Substitutions in a minibinder against a bacterial superoxide dismutase

The target, a bacterial superoxide dismutase: MEKPIEEILANLEVLPEQIRGAVRNNGGGFYNHNLYFEIMGPNAGGEPAGELAEKIKEAFGSFDAFKEEFSKAAATRFGSGWAWLVVNKDGKLKVTSTANQDNPLMPGATSCGCSQGTPILGIDVWEHAYYLNYQNRRPDYISAFFNVINWDEVSKKYEATK

The starting binder, 65 residues long: MDPAELALDLIAELRDEAESDDDDDDDADEERLLYRSIMRQIFEYLRQKRILRRILRYYFGDDDV

This is the structural model for those sequences.
């Protein structure tokens, strides 16, 4: 994603008031979906390697524990939104969720400032929660997502935060 | 490459995998759910991208978003 969109979303308050909402929704949606598509791939899945794997273990205890926390964030997001793996301002990995087309770049969008930062993985739960009367199918959607995560791309995005 | 093109490639792979499974297979249902979700997200992405570019062009003359 180009540098200007990230800067715009991190500084929405400097925009003219009359476009702030539309830029938040459409800029957020553009950014979120772009990231979503970038970190997916056919026959990907598996687990991260290298420094990202070490940092996940450090932050969450294990890859399985990370998966549980990320899946819980995705499953319990009330209404439309996204769940994220974020590199916060201190360089620490956090799991969080955001409403609608908000994302962790946006001040005040996360429940804790400690979870504000650069997202490196995101799952869209807009369509699953809103589209379906398949309440028992959200876990299936989340499970399927893990099979298509391109962990090499997530690692690349992690390295870009340093 | 445009990330939407990567998503279209993924959809094609998921559709082929779901159609190639001829057993009573829950994995085929999961793949079908996933590619349908991705399809809808591509349309939202394109719409939001178009709207965002229009806003930024009007207010800042910026067509590089």
């Amino acid at each position: 994603m180009e540098k200007p969109i990230e800067e715009i979303l991190a500084n929405l308050e400097v925009l003219p008031e009359q476009i702030r909402g539309a830029v938040r929704n459409n800029g957020g949606g553009f950014y979120n979906h772009n990231l979503y598509f970038e970190i997916m791939g056919p026959n990907a899945g598996g687990e991260p390697a290298g420094e990202l794997a070490e940092k996940i273990k450090e932050a969450f205890g294990s890859f399985d524990a990370f998966k549980e926390e990320f899946s819980k964030a995705a499953a319990t997001r009330f209404g439309s939104g996204w769940a994220w793996l974020v590199v916060n301002k201190d360089g620490k990995l956090k799991v969080t969720s955001t409403a609608n087309q908000d994302n962790p770049l946006m001040p005040g969008a996360t429940s804790c400032g400690c979870s504000q930062g650069t997202p490196i993985l995101g799952i869209d739960v807009w369509e699953h929660a809103y589209y379906l009367n398949y309440q028992n199918r959200r876990p299936d959607y989340i499970s399927a997502f893990f099979n298509v995560i391109n962990w090499d791309e997530v690692s690349k995005k992690y390295e870009a935060t340093k | 490459m445009d990330p939407a093109e990567l998503a279209l490639d993924l959809i094609a792979e998921l559709r082929d995998e779901a159609e190639s499974d001829d057993d009573d297979d829950d994995d085929a249902d999961e793949e079908r759910l996933l590619y349908r979700s991705i399809m809808r997200q591509i349309f939202e992405y394109l719409r939001q991208k178009r709207i965002l570019r229009r806003i930024l062009r009007y207010y800042f003359g910026d067509d590089d978003v």

The site was a largely helical surface of the target. The binder's long second helix ran from target Tyr141 and Ala144, across Phe37, His33 and Phe30, to Asn26 and Ile19, while its first helix lay against target Phe37 and the loop bearing Met40 and Pro42. All structures and binding changes here are computational predictions, not observations. Each step was compared with the parent sequence, the best binder up to that point.

The first step installed Leu10Ala, Leu14Glu and Leu34Pro, and the binder was predicted to be far inferior. No reliable complex emerged. Binder Leu10 and Leu34 had both rested on target Val148, which Leu14 grazed, and Leu34 also met Tyr141 and Ala144. Stripping this hydrophobic cluster while putting proline into the second helix plausibly harmed both packing and fold.

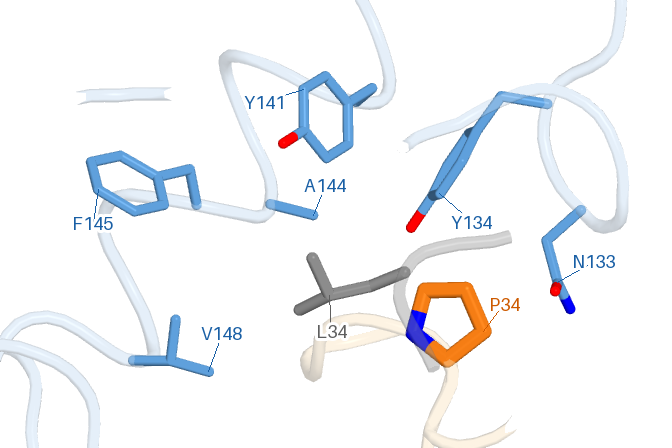
Leu34Pro near target Tyr141, Ala144 and Val148, with the old side chain gray, the new one orange and target residues blue. Dashes in these pictures mark polar contacts in a single prediction; the text follows the consensus of the predictions, so the two can differ.

The variant with Glu13Asp, Leu34Pro and Ser37Tyr had sharply reduced predicted affinity. Again the binder could not be placed with confidence. Proline, which cannot donate a helical backbone hydrogen bond, was a recurring suspect, but tyrosine may also have crowded target Tyr141, and aspartate shortened the reach toward target Pro42.

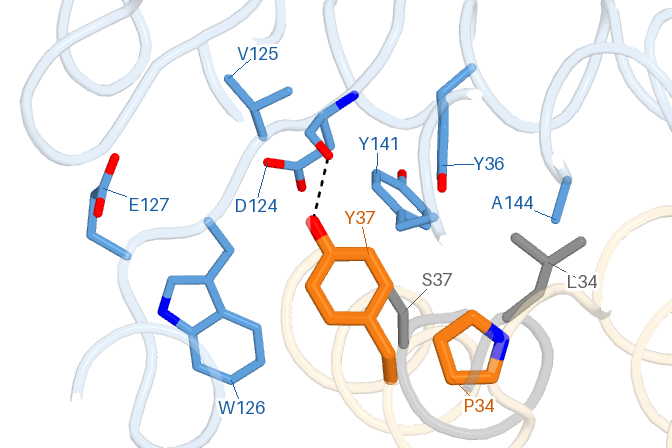
Ser37Tyr and Leu34Pro near target Tyr36, Tyr141 and Ala144.

The computed verdict on Pro3Met, Ala4Arg and Tyr45Val was greatly reduced binding. There was no dependable pose to inspect. Binder Tyr45 had spanned target Phe30, His33, Asn34 and Phe37, an aromatic-rich surface that valine could hardly cover, though the two larger side chains introduced near target Phe37 may have contributed.

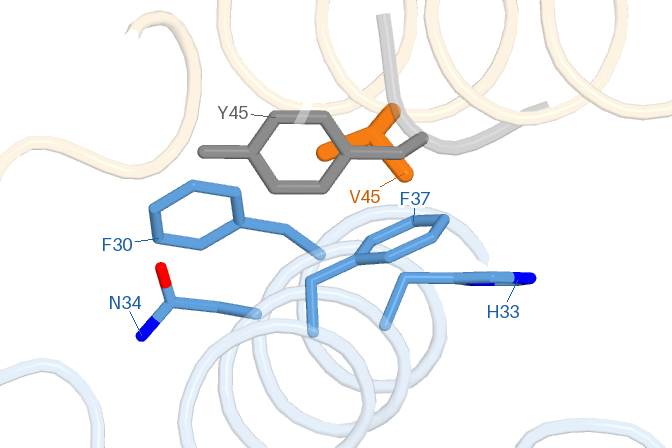
Tyr45Val among target Phe30, His33, Asn34 and Phe37.

Introduced into the parent sequence, Pro3Glu, Leu10Met and Gln48Arg produced a large predicted loss in binding. The pose became uncertain. Binder Gln48 had hydrogen-bonded to target His33 beside Asn26 and Gly29, where arginine may be too long, and glutamate at position 3 risked repulsion from target Glu38.

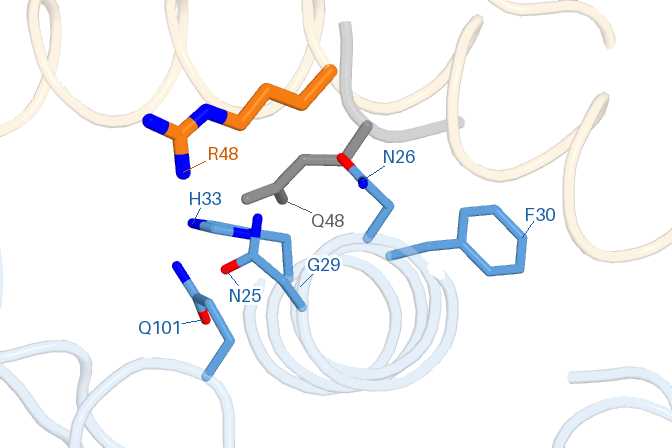
Gln48Arg, laid onto the earlier design's pose, near target Asn26, Gly29 and His33.

Given Leu6Ile, Leu52Phe and Ile55Asp, modelled binding dropped steeply. No convincing arrangement was found. Binder Leu52 had fitted against target Asn26, Gly27 and Phe30, perhaps too closely to admit a ring, while aspartate replaced an isoleucine well suited to the nonpolar target residues Ile19 and Ala22.

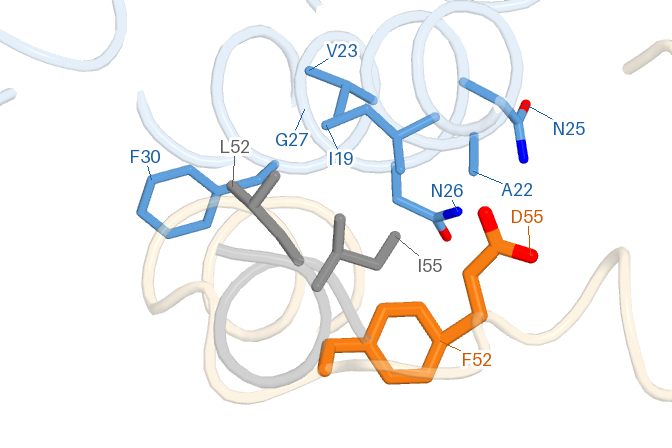
Leu52Phe and Ile55Asp, laid onto the earlier design's pose, near target Ile19, Ala22, Asn26 and Phe30.

Per the model, binding after Glu13Asp, Ile55Val and Asp64Ser moved far downward. Even these mild substitutions left no trustworthy complex. The first two shortened side chains facing target Pro42 and Ile19, respectively, and the third altered a tail residue that only brushed target Glu2. The old contacts scarcely account for so large an effect.

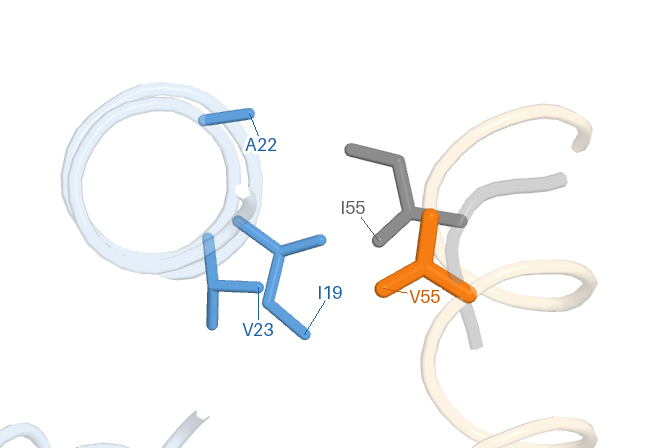
Ile55Val beside target Ile19, Ala22 and Val23.

With Gln41Asp installed alone, the binder was predicted to be superior. The aspartate, in the middle of the second helix, kept glutamine's neighbors, target His33, Tyr36, Phe37 and Asp124, and even brought like charge close to the last. The contacts do not explain the gain, although a shorter side chain may fit this spot more easily. This became the parent sequence.

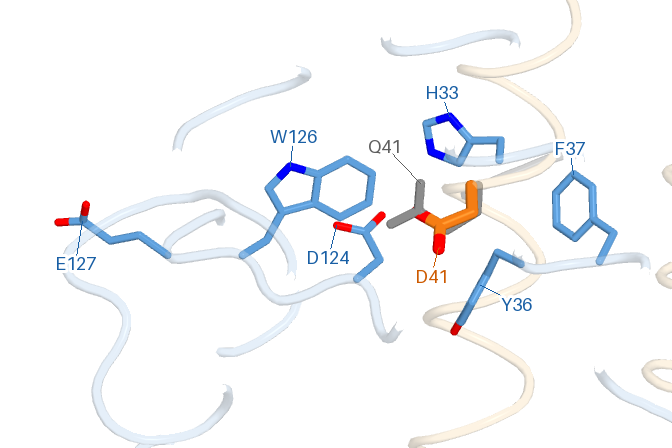
Gln41Asp among target His33, Tyr36, Phe37 and Asp124.

Together, Ser37Asp, Gln48Trp and Leu52Lys were strongly affinity-reducing in the model. The binder no longer docked reliably. Charges replaced side chains that had lain against target Tyr141 and Phe30, and a bulky indole replaced the hydrogen-bonding partner of target His33. Any of these could have unsettled the second helix's fit.

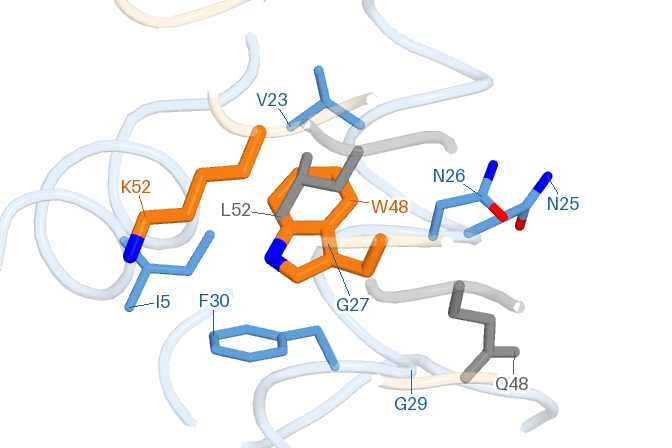
Gln48Trp and Leu52Lys near target Asn26, Gly27, Gly29 and Phe30.

For Glu13Leu, Leu14Phe and Val65Thr, the predicted verdict was much weaker binding. Binder Leu13 still met target Pro42, and Phe14 now pressed on target Val148, but binder Leu10 lost that same partner, so the ring may simply have displaced an existing contact. At the tail, threonine gave up valine's contact with target Phe30.

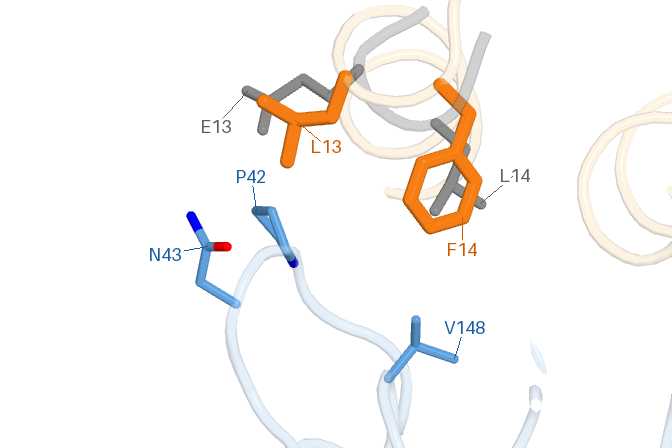
Glu13Leu and Leu14Phe beside target Pro42, Asn43 and Val148.

Pro3Ala, Glu13Tyr and Ile51Glu produced a predicted gain over the parent sequence. Binder Pro3 had by now been touching target Glu38, whereas alanine settled against Asn34 and Phe37, leaving Glu38 to binder Leu6. Tyr13 lay on target Pro42, a favorable kind of pairing between rings, and Glu51 kept isoleucine's contact with the polar target Asn26. The credit could not be divided, and all three were carried forward.

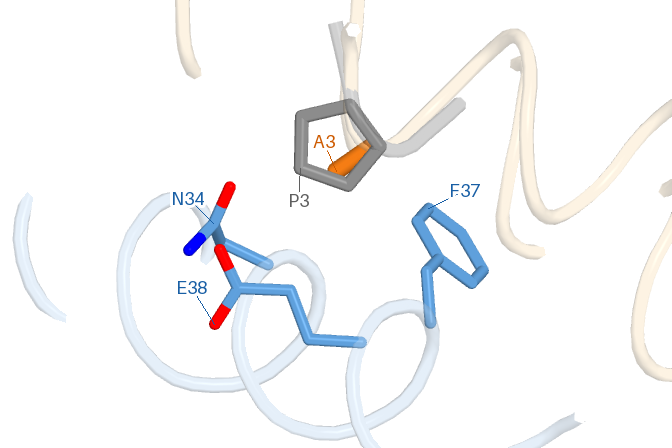
Pro3Ala beside target Asn34, Phe37 and Glu38.

With Leu33Ser, Arg40Pro and Val65Pro, predicted binding fell a long way. Binder Leu33 had covered target Arg137, Asp140 and Tyr141; serine instead made a backbone hydrogen bond to Asn133. Position 40 moved from target Trp126 to Leu132, and binder Ser37 left Tyr141 for Ala129 and Tyr134, while position 65 stayed free. The helix appeared to have shifted, perhaps through both the lost leucine and the proline within it.

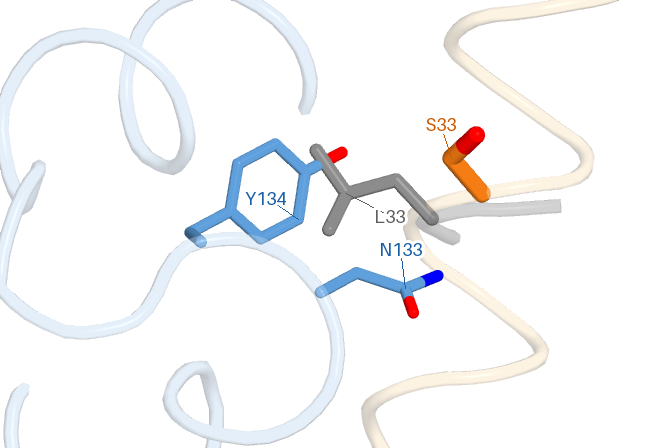
Leu33Ser near target Asn133 and Tyr134, with the old binder laid onto the new pose.

After Glu30Gln, Ile42Leu and Asp63Asn, computed binding moved upward. Binder Glu30 had sat close to target Asp140, and the neutral amide, only lightly in contact, presumably relieved that repulsion. Leu42 stayed on target Phe37, and Asn63, also stripped of its charge, now reached target Glu2. Binder Tyr45 gained a hydrogen bond to target Asn34, and binder Ile38 joined the packing on Phe37. The trio entered the parent sequence together.

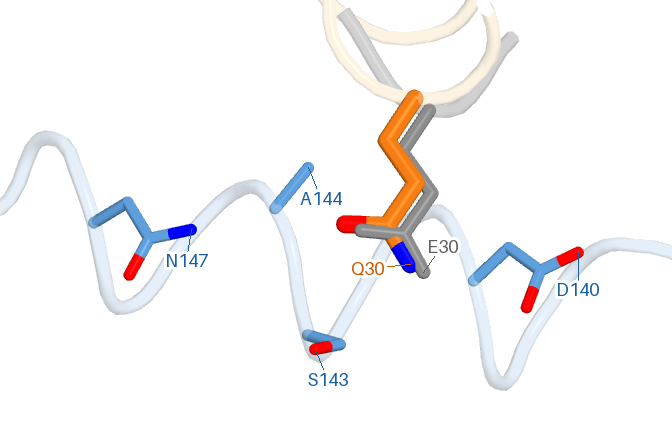
Glu30Gln near target Asp140, Ser143, Ala144 and Asn147.

Arg36Pro by itself made for an inferior binder in the prediction. Neither side chain held a steady contact with the target, yet distant binder residues Tyr59 and Asn63 let go of target Gln18 and Glu2. The likely cause was indirect, with proline distorting the helix that carries most of the interface.

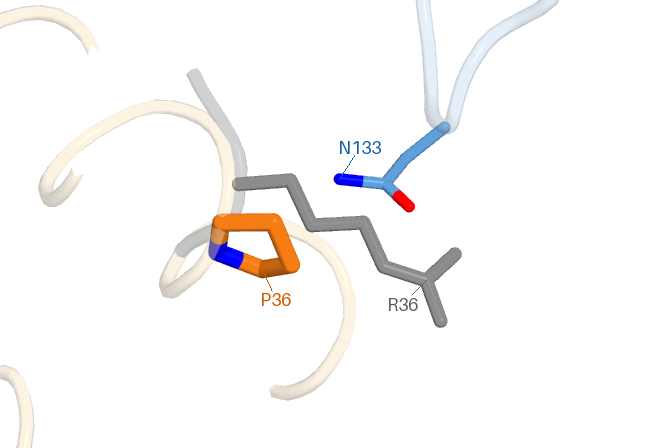
Arg36Pro near target Asn133.

The combination of Tyr13Glu, Asp41Glu and Tyr59Glu lowered modelled affinity greatly. In this parent, binder Tyr13 had hydrogen-bonded to target Asn43 and Tyr59 had touched target Gln18, and the glutamates lost both partners. Glu41 gained a hydrogen bond to target His33 but remained near Asp124, while binder Leu33 and Ser37 came off target Tyr141. The longer acid may have pushed the helix away, though losing two rings could matter as much.

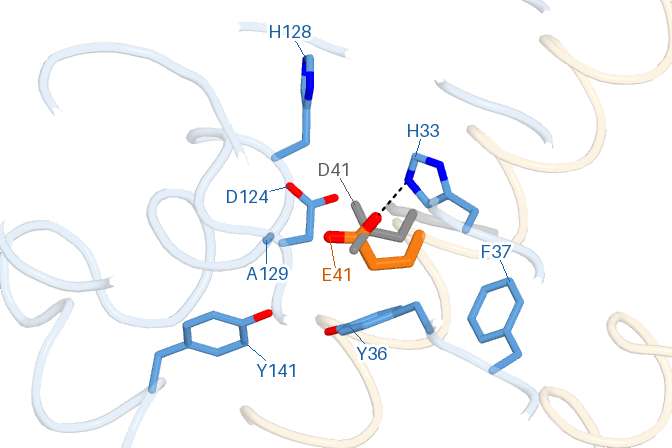
Asp41Glu among target His33, Tyr36, Phe37 and Asp124.

The model's verdict on Leu33Phe, Leu42Ala and Lys49Gln was heavily reduced binding. Binder Phe33 kept target Arg137 and Tyr141 but traded Asp140 for Tyr134, and Gln49 remained on target Phe30. The clearest deficit was at position 42, where alanine only skimmed target Phe37, suggesting that this ring needs a larger hydrophobic partner.

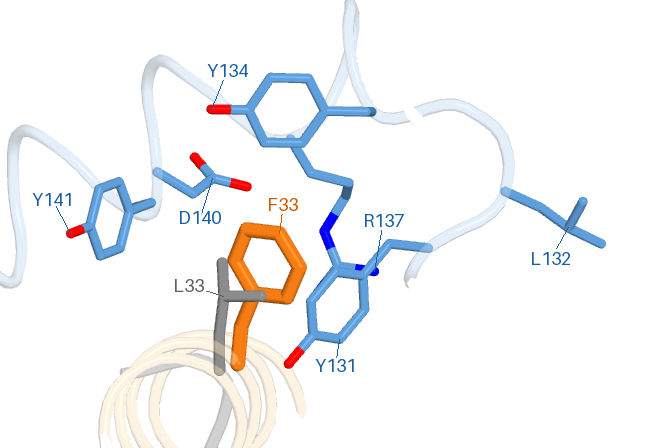
Leu33Phe near target Tyr134, Arg137, Asp140 and Tyr141.

Placed in the parent sequence, Arg40Pro, Gln48Ala and Phe60Tyr brought a predicted loss in binding. Position 40 moved from target Tyr131 to His128, and alanine could not keep the hydrogen bond to target His33. Tyr60 left target Leu15, Pro16 and Ile19, perhaps because its hydroxyl suited that nonpolar patch poorly. New hydrogen bonds from binder Asp41 to target His33 and His128 evidently did not compensate.

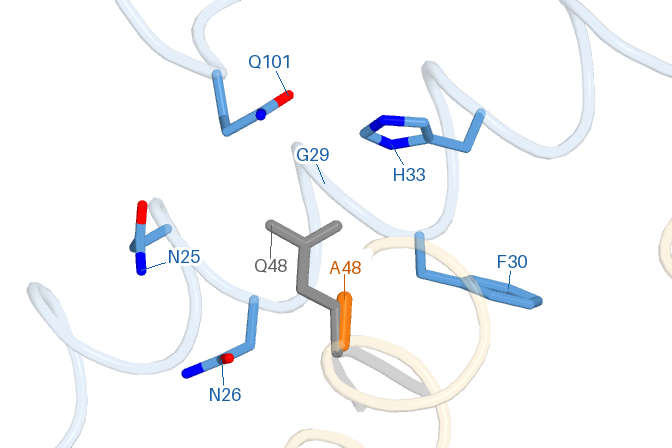
Gln48Ala near target Asn26, Gly29, Phe30 and His33.

Given Gln48Glu alone, predicted binding stayed about level. Glutamate, nearly the same shape as glutamine, preserved the hydrogen bond to target His33 and added one to the backbone of Phe30. Possibly offsetting this, binder Glu44 approached the like-charged target Asp124, and binder Leu52, Phe60 and Asn63 lost some packing. The parent sequence kept its glutamine.

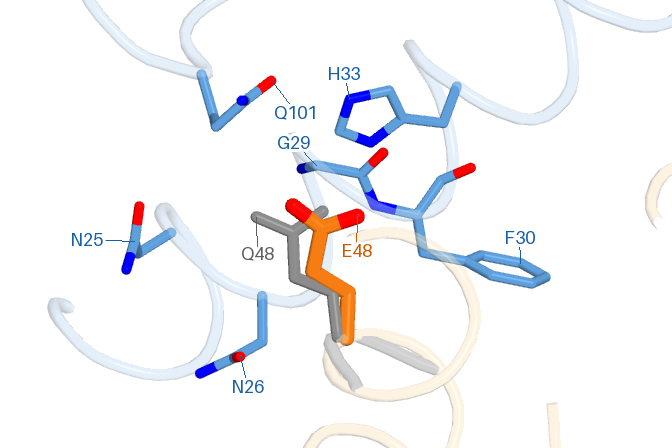
Gln48Glu near target Asn26, Gly29, Phe30 and His33.

Following Tyr13Leu, Arg40Phe and Arg47Gln, modelled binding moved downward. Binder Leu13 retained target Pro42 but lacked tyrosine's reach and hydrogen bond to Asn43. Phe40 found no steady partner in place of target Tyr131, and Gln47 lost arginine's glancing contact with target Asn26. The forfeited contacts at positions 13 and 40 seemed the likelier causes.

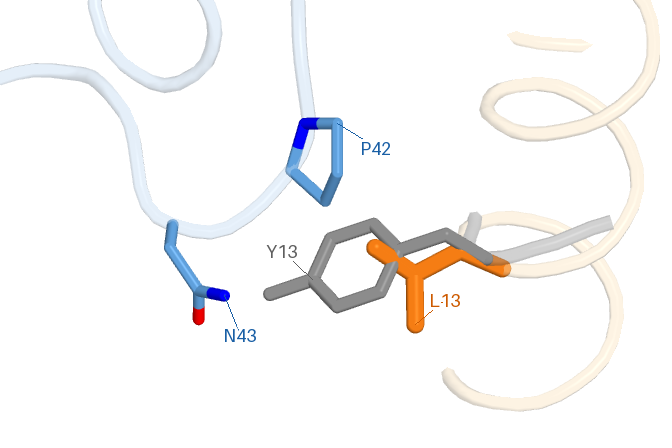
Tyr13Leu beside target Pro42 and Asn43.

The best design overall carried Pro3Ala, Glu13Tyr, Glu30Gln, Gln41Asp, Ile42Leu, Ile51Glu and Asp63Asn. It was predicted to bind far better than the starting binder, with a confidently modelled interface.

Its sequence: MDAAELALDLIAYLRDEAESDDDDDDDADQERLLYRSIMRDLFEYLRQKRELRRILRYYFGDNDV

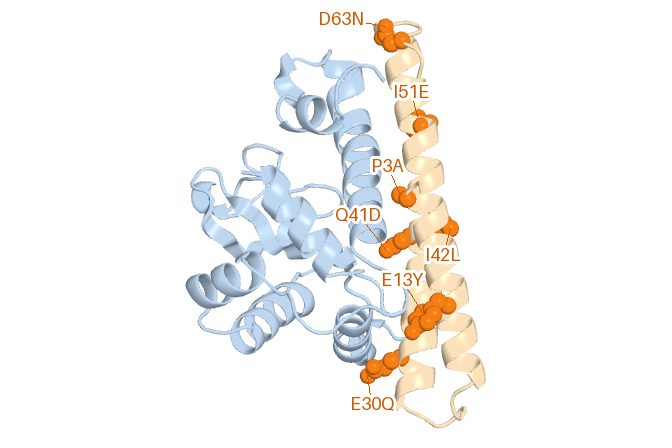
The whole final complex, with the target pale blue, the binder pale orange and side chains that differ from the start as orange spheres.

The predictions favored an unbroken second helix with well-fitted hydrophobic side chains along it, though most positions were only tested in combination. At its center, binder Tyr45 covered target Phe30, His33, Asn34 and Phe37, with Ile38 and Leu42 also on Phe37. At one end, binder Leu33, Leu34 and a small Ser37 met target Tyr141. At the other, binder Leu52 lay on target Phe30, and Ile55, Tyr59 and Phe60 gathered around target Ile19. On the first helix, the favored arrangement was a small residue at position 3, leucine at 10 against target Met40 and Val148, and tyrosine at 13 for target Pro42 and Asn43.

Among polar positions, the model preferred aspartate to glutamine at 41, despite nearby target Asp124, and accepted glutamine or glutamate at 48 as a partner for target His33. The best design also had neutral amides at 30 and 63, near target Asp140 and Glu2, and a salt bridge from binder Asp29 to target Arg137. The predictions argued against proline within the second helix, even away from the interface, against shrinking or charging the main hydrophobic contacts, and against bulkier side chains at 48 and 52. An extra hydrogen bond was no assurance of better predicted binding when packing was lost elsewhere.